Scientist: The target is the TRAM domain of ribosomal protein uS12 methylthiotransferase RimO from Hydrogenovibrio crunogenus: QAKIGKTIQVLVDEVDEEGAIARSKADAPEIDGMVFIPEGHHLNPGDFVEVEVFAADEYDLWATPVG

The starting antibody Fv, numbered sequentially along each chain, is: VH: QVQLVQSGAEVKKPGSSVKVSCKASGGSFLFSAFGWVRQAPGQGLEWVGSVKHYSGRPNYARKFQGRVTITADKSSNIAYMELTSLRFEDTAVYYCARNKLVGVSPKTGRPRYTMDVWGQGTTVTVSS VL: QSALTQPPSASGSPGQSVTISCTGTYNDVDDLDFASWYQQHAGKVPKLMIFEATKRASGVPDRFSGSKSGNTASLTVSGLQAEDEADYYCSSYDDSIKEWVFGGGTKLTVL

Predicted complex (target, then binder):
């Protein structure tokens, strides 16, 4: 929840028609979950991108690419 | 067009274990979680637990903690539920269901899901 | 006992409307805005009818409607038909225990 509204950098792991899954670029070990990017289907695996977090649970974040 | 097809019926003795599979097809499951819901004869629906497909991270109902293991093989799109130390009261139909993200709670910022596609069910009978 | 309370039964005559309630027992059950309703005919698998309290799933007739007021979600079946005879379950996520919860179910009888 503290992450909601923040912009973070993520490394894209996988992309398909649903969107993209990434992990945080940050070296913060406590953020060891996935970042789900529903509007990220145009991203490419291996990209570093900026995303804005709109939801979170105990382990994972959901985010939108920042233009 | 998403389908969930479960493994066949099982007859087990008390104290043994059962592992039920659920194969997903007909769509992308990158953002999906797979839930397991059981229904004993003449009873209502009871959530057992779920697994996020991509990460393999499970969440279990406290009633089953310590006896259930729910896993996913993302390369094959198969989820599994294993229930150990079976008792007569574990006799039930076990359903898998796809959890689809439908929104975000504005109060908590947490993702919210619904079980939009259900497997056909697997009858597990615990009998001596 | 379930954290979501439903009446065990409901009934109506063909053409009438029936409303089934689903009441949260915790003060913090604000996730009823995301309540789901499932229909289950005898011997069949559950089918999603309503999600997000008010939205119909694909292929569900518009005589099925959902609403929420306070700590109660409701399913209304208007223009009742014989095939509506089934068990109906509400469901929500309970943040306090981090579990999905189903109501105990309501057996709808068409008279």
């Amino acid at each position: 929840q503290a992450k909601i509204g923040k912009t973070i950098q993520v490394l894209v792991d996988e992309v398909d028609e649903e969107g993209a899954i990434a992990r945080s670029k940050a070296d913060a070990p406590e953020i060891d979950g996935m970042v789900f990017i529903p509007e990220g289907h145009h991203l490419n695996p291996g990209d570093f991108v900026e995303v804005e977090v709109f939801a979170a649970d105990e382990y994972d974040l959901w985010a939108t690419p920042v233009g | 067009q998403v389908q969930l097809v479960q493994s066949g019926a099982e007859v087990k003795k008390p104290g043994s274990s059962v592992k039920v599979s659920c194969k997903a097809s007909g769509g992308s499951f990158l953002f999906s979680a797979f839930g397991w819901v059981r229904q004993a004869p003449g009873q209502g629906l009871e959530w057992v637990g779920s697994v996020k497909h991509y990460s393999g991270r499970p969440n279990y109902a406290r009633k089953f903690q310590g006896r259930v293991t729910i896993t996913a093989d993302k390369s094959s799109n198969i989820a599994y539920m294993e229930l150990t130390s079976l008792r007569f009261e574990d006799t039930a139909v076990y359903y898998c269901a796809r959890n689809k993200l439908v929104g975000v709670s504005p109060k908590t910022g947490r993702p919210r899901y619904t079980m939009d596609v259900w497997g056909q069910g697997t009858t597990v009978t615990v009998s001596s | 006992q379930s954290a979501l309370t439903q009446p065990p039964s409901a009934s109506g005559s063909p053409g009438q409307s029936v409303t089934i309630s689903c009441t949260g027992t915790y003060n913090d059950v604000d996730d009823l805005d995301f309540a789901s309703w499932y229909q289950q005919h005898a011997g069949k698998v559950p089918k999603l009818m309503i999600f997000e309290a008010t939205k119909r799933a694909s292929g569900v007739p518009d005589r099925f409607s959902g609403s929420k007021s306070g700590n109660t979600a409701s399913l209304t079946v208007s223009g009742l038909q014989a095939e509506d005879e089934a068990d109906y379950y509400c469901s929500s996520y309970d943040d306090s225990i981090k579990e999905w919860v189903f109501g105990g179910g309501t057996k709808l009888t068409v008279l």

Colleague: All structures here are computer models, and the binding effects are predicted from them rather than measured.

Scientist: VH F31, in CDR-H1, lies against target E18 to I21 and F36 to P38. Does VH F31W improve recognition?

Colleague: No, predicted recognition worsens. Tryptophan loses target A20, I21 and the backbone hydrogen bond to E18. Its larger ring probably fits this patch less well.

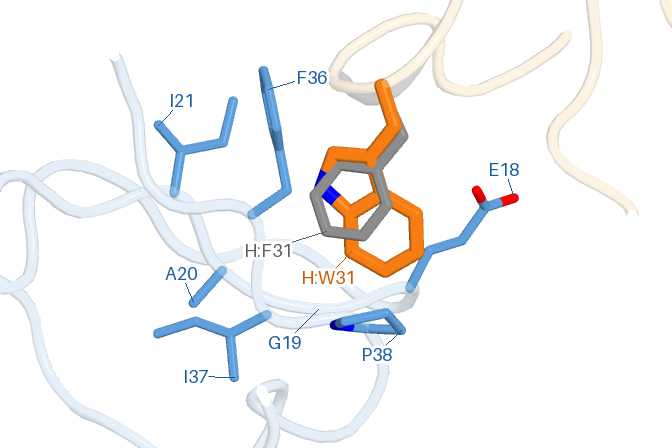
VH F31W beside target E18 to I21 and F36 to P38, with the old side chain gray, the new orange and the target blue. Dashes in these pictures mark polar contacts in a single prediction; some don't hold up in repeat predictions, and the text doesn't count them.

Scientist: VH G109, in CDR-H3, forms a backbone hydrogen bond with target A56. Is binding lost with VH G109N?

Colleague: No, a gain is predicted, and this becomes the template. Asparagine keeps that bond and reaches target I4, probably adding packing that glycine cannot supply.

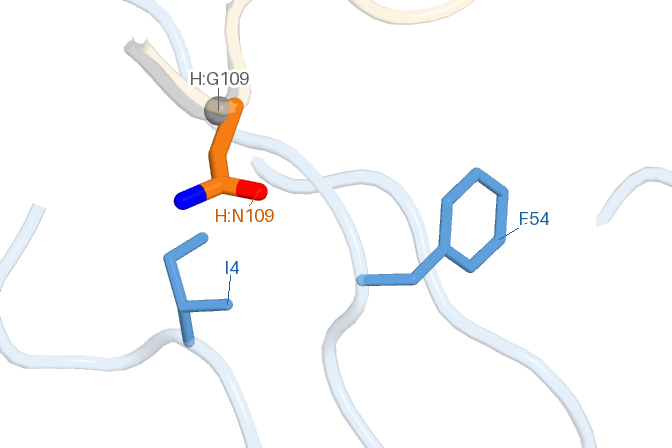
VH G109N with target I4 and F54.

Scientist: VH S28 hydrogen-bonds to target D16, VH S55 grazes target M34, and VH P111 rests on target D57 and W62. Where does VH S28E+S55D+P111A stand?

Colleague: Far behind the template, as modelled. The glutamate sits near target D16 and E17, the aspartate near D60, and the alanine loses D57. Repulsion between acids is plausible, though the changes aren't separated.

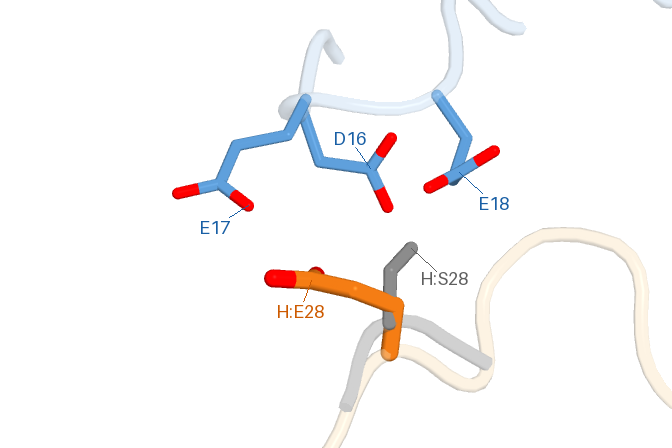
VH S28E with target D16, E17 and E18.

Scientist: I'm considering ordering VH F31L+S32D+Y54A+N99E. VH F31 covers its broad patch, VH Y54 touches target E14, I21 and M34, and the other two make no steady contact. Better or worse?

Colleague: Predicted binding is better, so all four enter the template. Leucine keeps target F36 and P38, and alanine keeps I21 and M34. VH L30 gains target V15 and a backbone hydrogen bond to D16, so smaller neighbors may let it settle. The glutamate makes no steady contact and the aspartate sits near like-charged target E18, so no single change earns the credit.

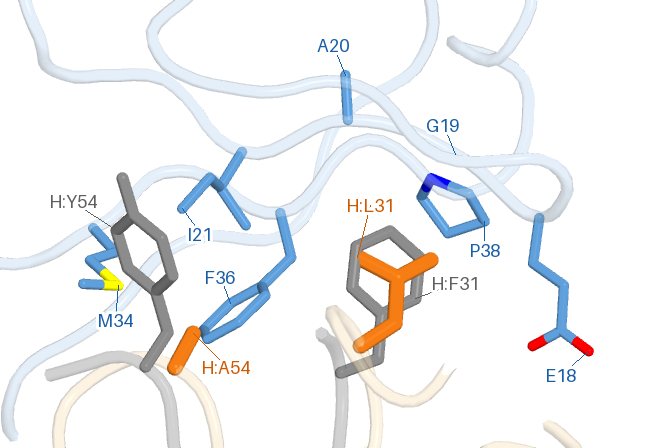
VH F31L+Y54A with target I21, M34, F36 and P38.

Scientist: VH K52 forms salt bridges with target D57 and D60, VH R57 leans on target Y59, and VH L101 skims target P38 and W62. Does VH K52L+R57K+L101E improve recognition?

Colleague: No, computed recognition falls sharply. Leucine forfeits both bridges, and the glutamate hardly reaches the target. The new lysine pairs with target D60, but apparently cannot make up for the lost charge at VH 52.

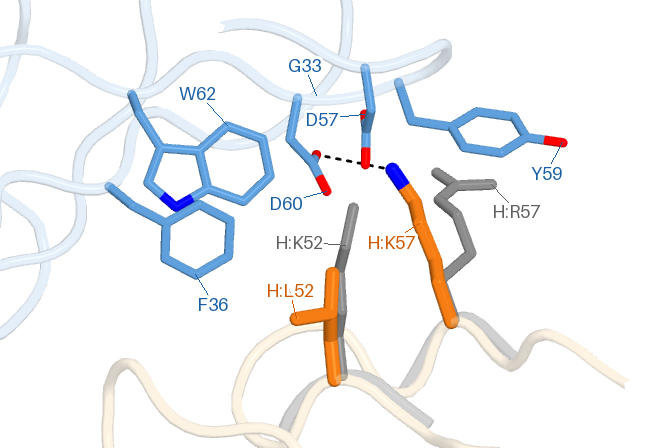
VH K52L+R57K with target D57, Y59, D60 and W62.

Scientist: VH S28 touches target D16, VH L31 target F36 and P38, VH A54 target I21 and M34, and VH N109 target I4 and A56. Is binding lost with VH S28K+L31F+A54F+N109P?

Colleague: Yes, a steep decline is predicted. Lysine still touches target D16, and both rings and the proline add contacts, yet VH L30 loses target V15 and its bond to D16. The rings may crowd that loop.

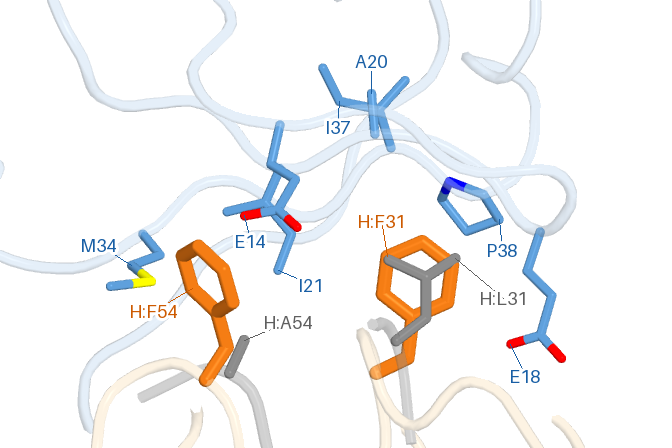
VH L31F+A54F with target E14, E18, I21, M34 and P38.

Scientist: VH L31 meets target F36 and P38, VH S55 target M34, and VH R57 target Y59. Where does VH L31F+S55G+R57K stand?

Colleague: Behind the template in the predictions. Lysine keeps target Y59, glycine nearly loses M34, and phenylalanine spreads to E18 and G19. VH L30 loses the same contacts again, which casts suspicion on the ring at VH 31.

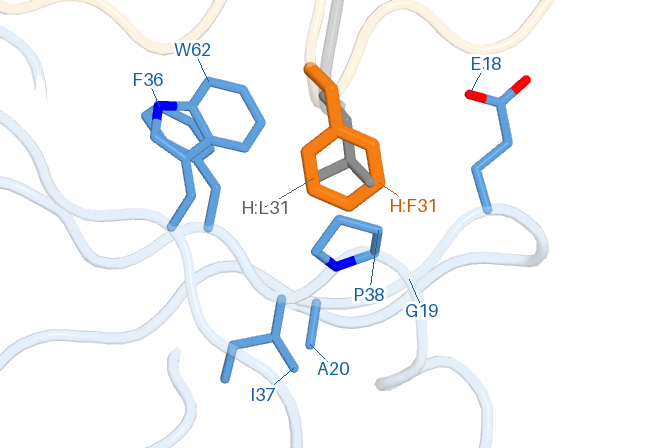
VH L31F with target E18, G19 and F36 to P38.

Scientist: VH S28 and F29 lie by target D16, VH V104 covers target F54 and A55, and VL K98 pairs with target E58. Would VH S28P+F29G+V104L with VL K98H be better or worse to order?

Colleague: Much worse, by prediction. Proline and histidine make no steady contact, leucine keeps only target F54, and VH N109 lets go of target I4 and A56. Losing both the salt bridge and that backbone bond probably matters.

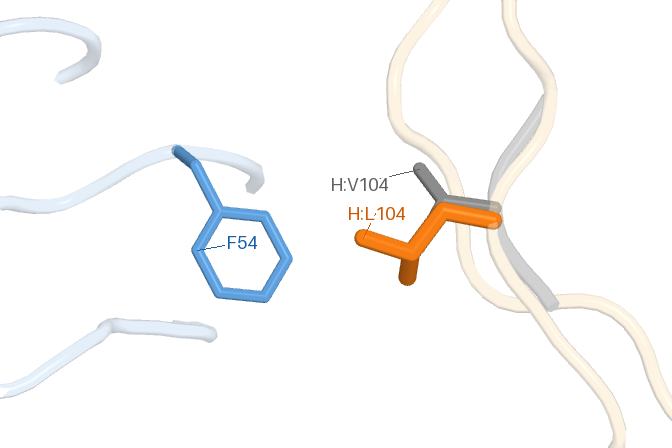
VH V104L with target F54, the old binder overlaid on the new pose.

Scientist: VH L30 contacts target E14 to D16, A20 and I21. VH L31 touches target F36 and P38, and VH P111 target W62. Does VH L30I+L31Q+P111G improve recognition?

Colleague: No, modelled recognition is far poorer. Isoleucine loses target E14, V15 and the D16 bond, and glycine leaves W62. Glutamine hydrogen-bonds to the target A20 backbone, which seems too little to offset the lost packing.

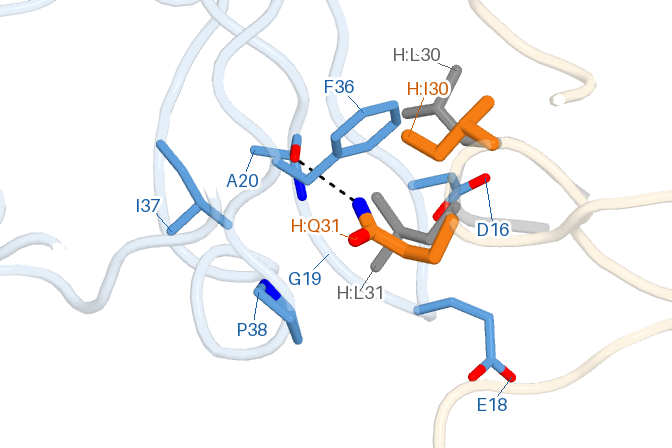
VH L30I+L31Q with target D16, E18, A20 and F36.

Scientist: VH S28 touches target D16, VH A54 target I21 and M34, and VH R57 target Y59. Is binding lost with VH S28A+A54I+R57I?

Colleague: Yes, predicted binding declines. Alanine adds target E18 and VH I57 keeps Y59, but VH I54 loses target I21. A branched side chain may fit poorly there, though that is uncertain.

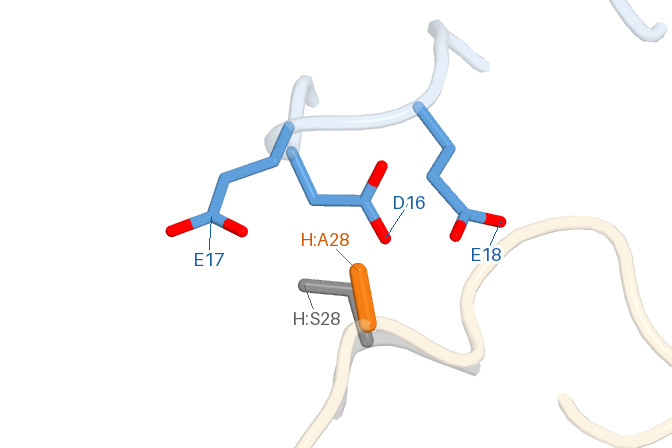
VH S28A with target D16, E17 and E18.

Scientist: VH L30 grips target E14 to D16, VH A54 touches target I21 and M34, VH R110 pairs with target E58, and VH Y113 brushes target W62. Where does VH L30P+A54P+R110Y+Y113S stand?

Colleague: It is predicted to trail the template by a long way. VH P54 adds target F36, but VH P30, lacking a backbone NH, loses the D16 bond along with some packing. Tyrosine trades the salt bridge for a hydrogen bond, and serine leaves target W62. Any of these losses could contribute.

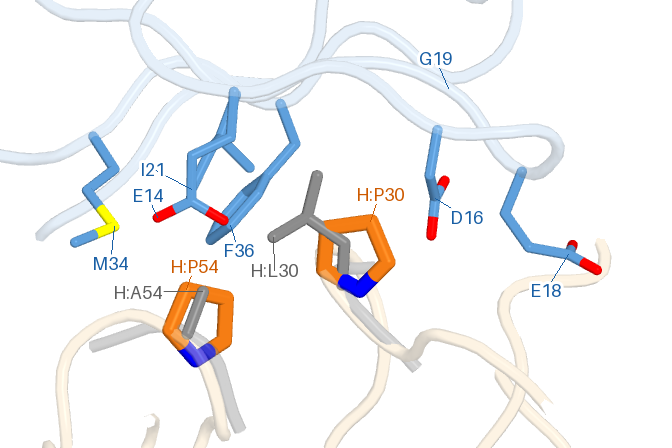
VH L30P+A54P with target E14, D16, I21, M34 and F36.

Scientist: VH F29 grazes target D16, VH L31 meets target F36 and P38, VH P111 target W62, and VL K98 target E58. As an order, is VH F29Y+L31Y+P111A with VL K98T better or worse?

Colleague: Worse, with binding expected to drop. VH Y31 hydrogen-bonds to the target backbone from E18 to A20, but VH L30 again loses V15 and its D16 bond. VH Y29 makes no steady contact, alanine gives up target W62, and threonine loses the salt bridge. The new bonds apparently don't compensate.

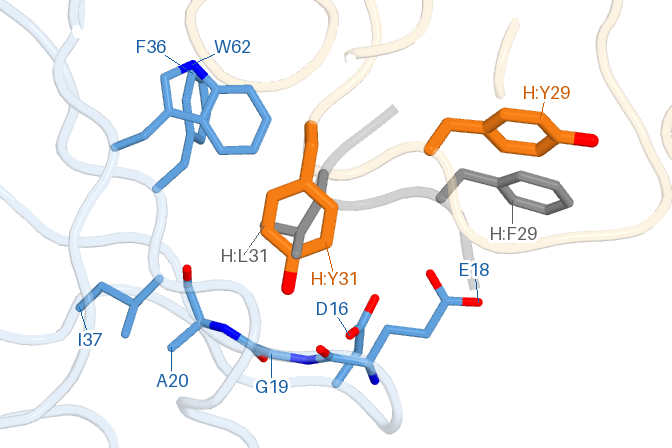
VH F29Y+L31Y with target D16, E18 to A20, F36 and W62.

Scientist: VH Y113 just reaches target W62, while VH K107 and VL D31 have no steady partner. Does VH K107R+Y113F with VL D31I improve recognition?

Colleague: Yes, predicted recognition improves, making this the template. Phenylalanine packs against target W62, and VH R110 and P111 gain target D57. The other two changes make no steady contact, though removing an acid may suit this acidic target. Their shares are unknown.

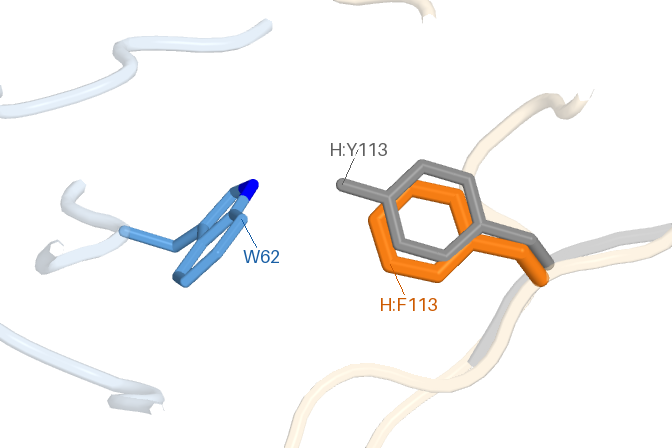
VH Y113F with target W62.

Scientist: VH R57 rests on target Y59. Is binding lost with VH R57M?

Colleague: No, it is predicted to be preserved, and the template stays. Methionine makes no steady contact, suggesting that touching target Y59 contributes little.

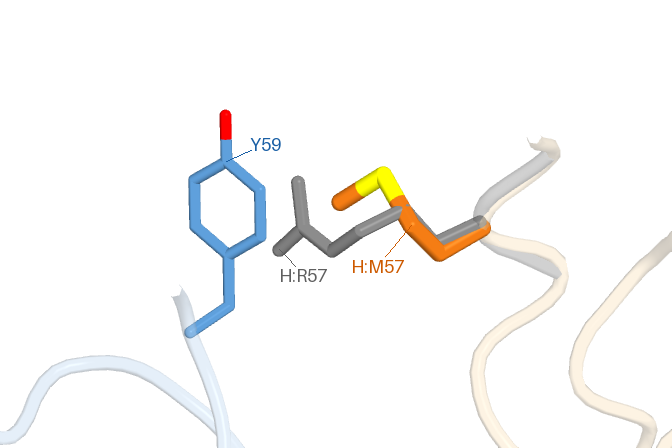
VH R57M with target Y59.

Scientist: VH N109 touches target I4 and bonds to the A56 backbone. Where does VH N109Q stand?

Colleague: About level in the predictions, so asparagine stays. Glutamine keeps both interactions, and its extra length seems to add little.

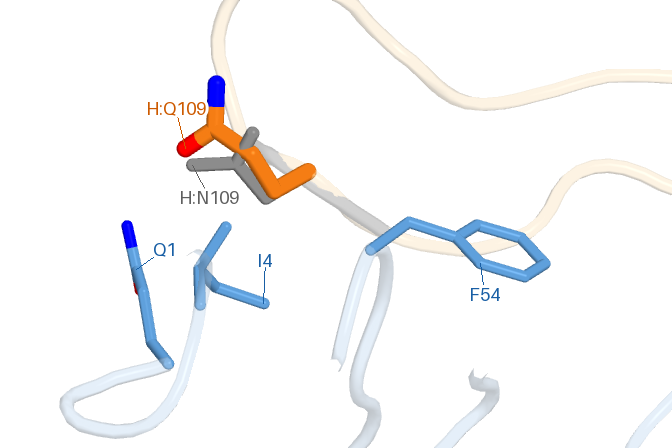
VH N109Q with target Q1, I4 and F54.

Scientist: Which candidate is best overall?

Colleague: The one with VH F31L+S32D+Y54A+N99E+K107R+G109N+Y113F and VL D31I. It is predicted to bind far better than the start, with a confidently modelled interface: VH: QVQLVQSGAEVKKPGSSVKVSCKASGGSFLLDAFGWVRQAPGQGLEWVGSVKHASGRPNYARKFQGRVTITADKSSNIAYMELTSLRFEDTAVYYCAREKLVGVSPRTNRPRFTMDVWGQGTTVTVSS VL: QSALTQPPSASGSPGQSVTISCTGTYNDVDILDFASWYQQHAGKVPKLMIFEATKRASGVPDRFSGSKSGNTASLTVSGLQAEDEADYYCSSYDDSIKEWVFGGGTKLTVL

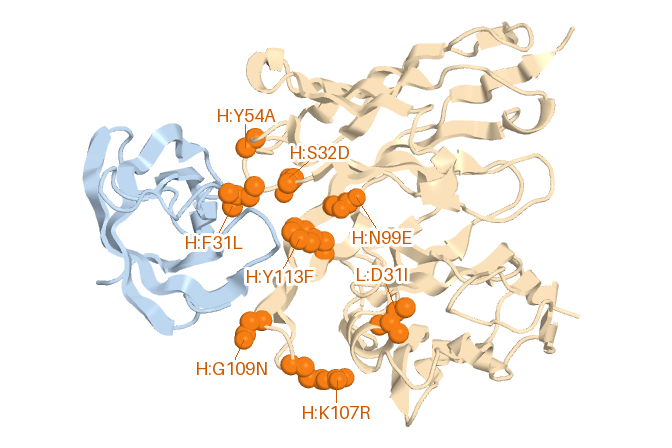
The final complex, with the target pale blue, the binder pale orange and changed side chains as orange spheres.

Scientist: What does this target want from a binder?

Colleague: The predictions favor leucine at VH 30, against target E14 to D16, A20 and I21, with compact neighbors: leucine at VH 31 and alanine at VH 54. In CDR-H3 they favor VH V104 on target F54 and A55, asparagine or glutamine at VH 109 by target I4 with its backbone bonded to A56, and VH P111 and F113 on target W62.

Positive side chains meet the target's acids: VH K52 at D57 and D60, VH K74 at E14, VH K100 at E18, and VH R110 and VL K98 at E58. VH 57 tolerates losing its charge.

The predictions discourage rings at VH 31, acids at VH 28 and 55, and giving up the salt bridges or the VH L30 backbone bond. Most of this rests on combined changes, so it is less certain for any one position.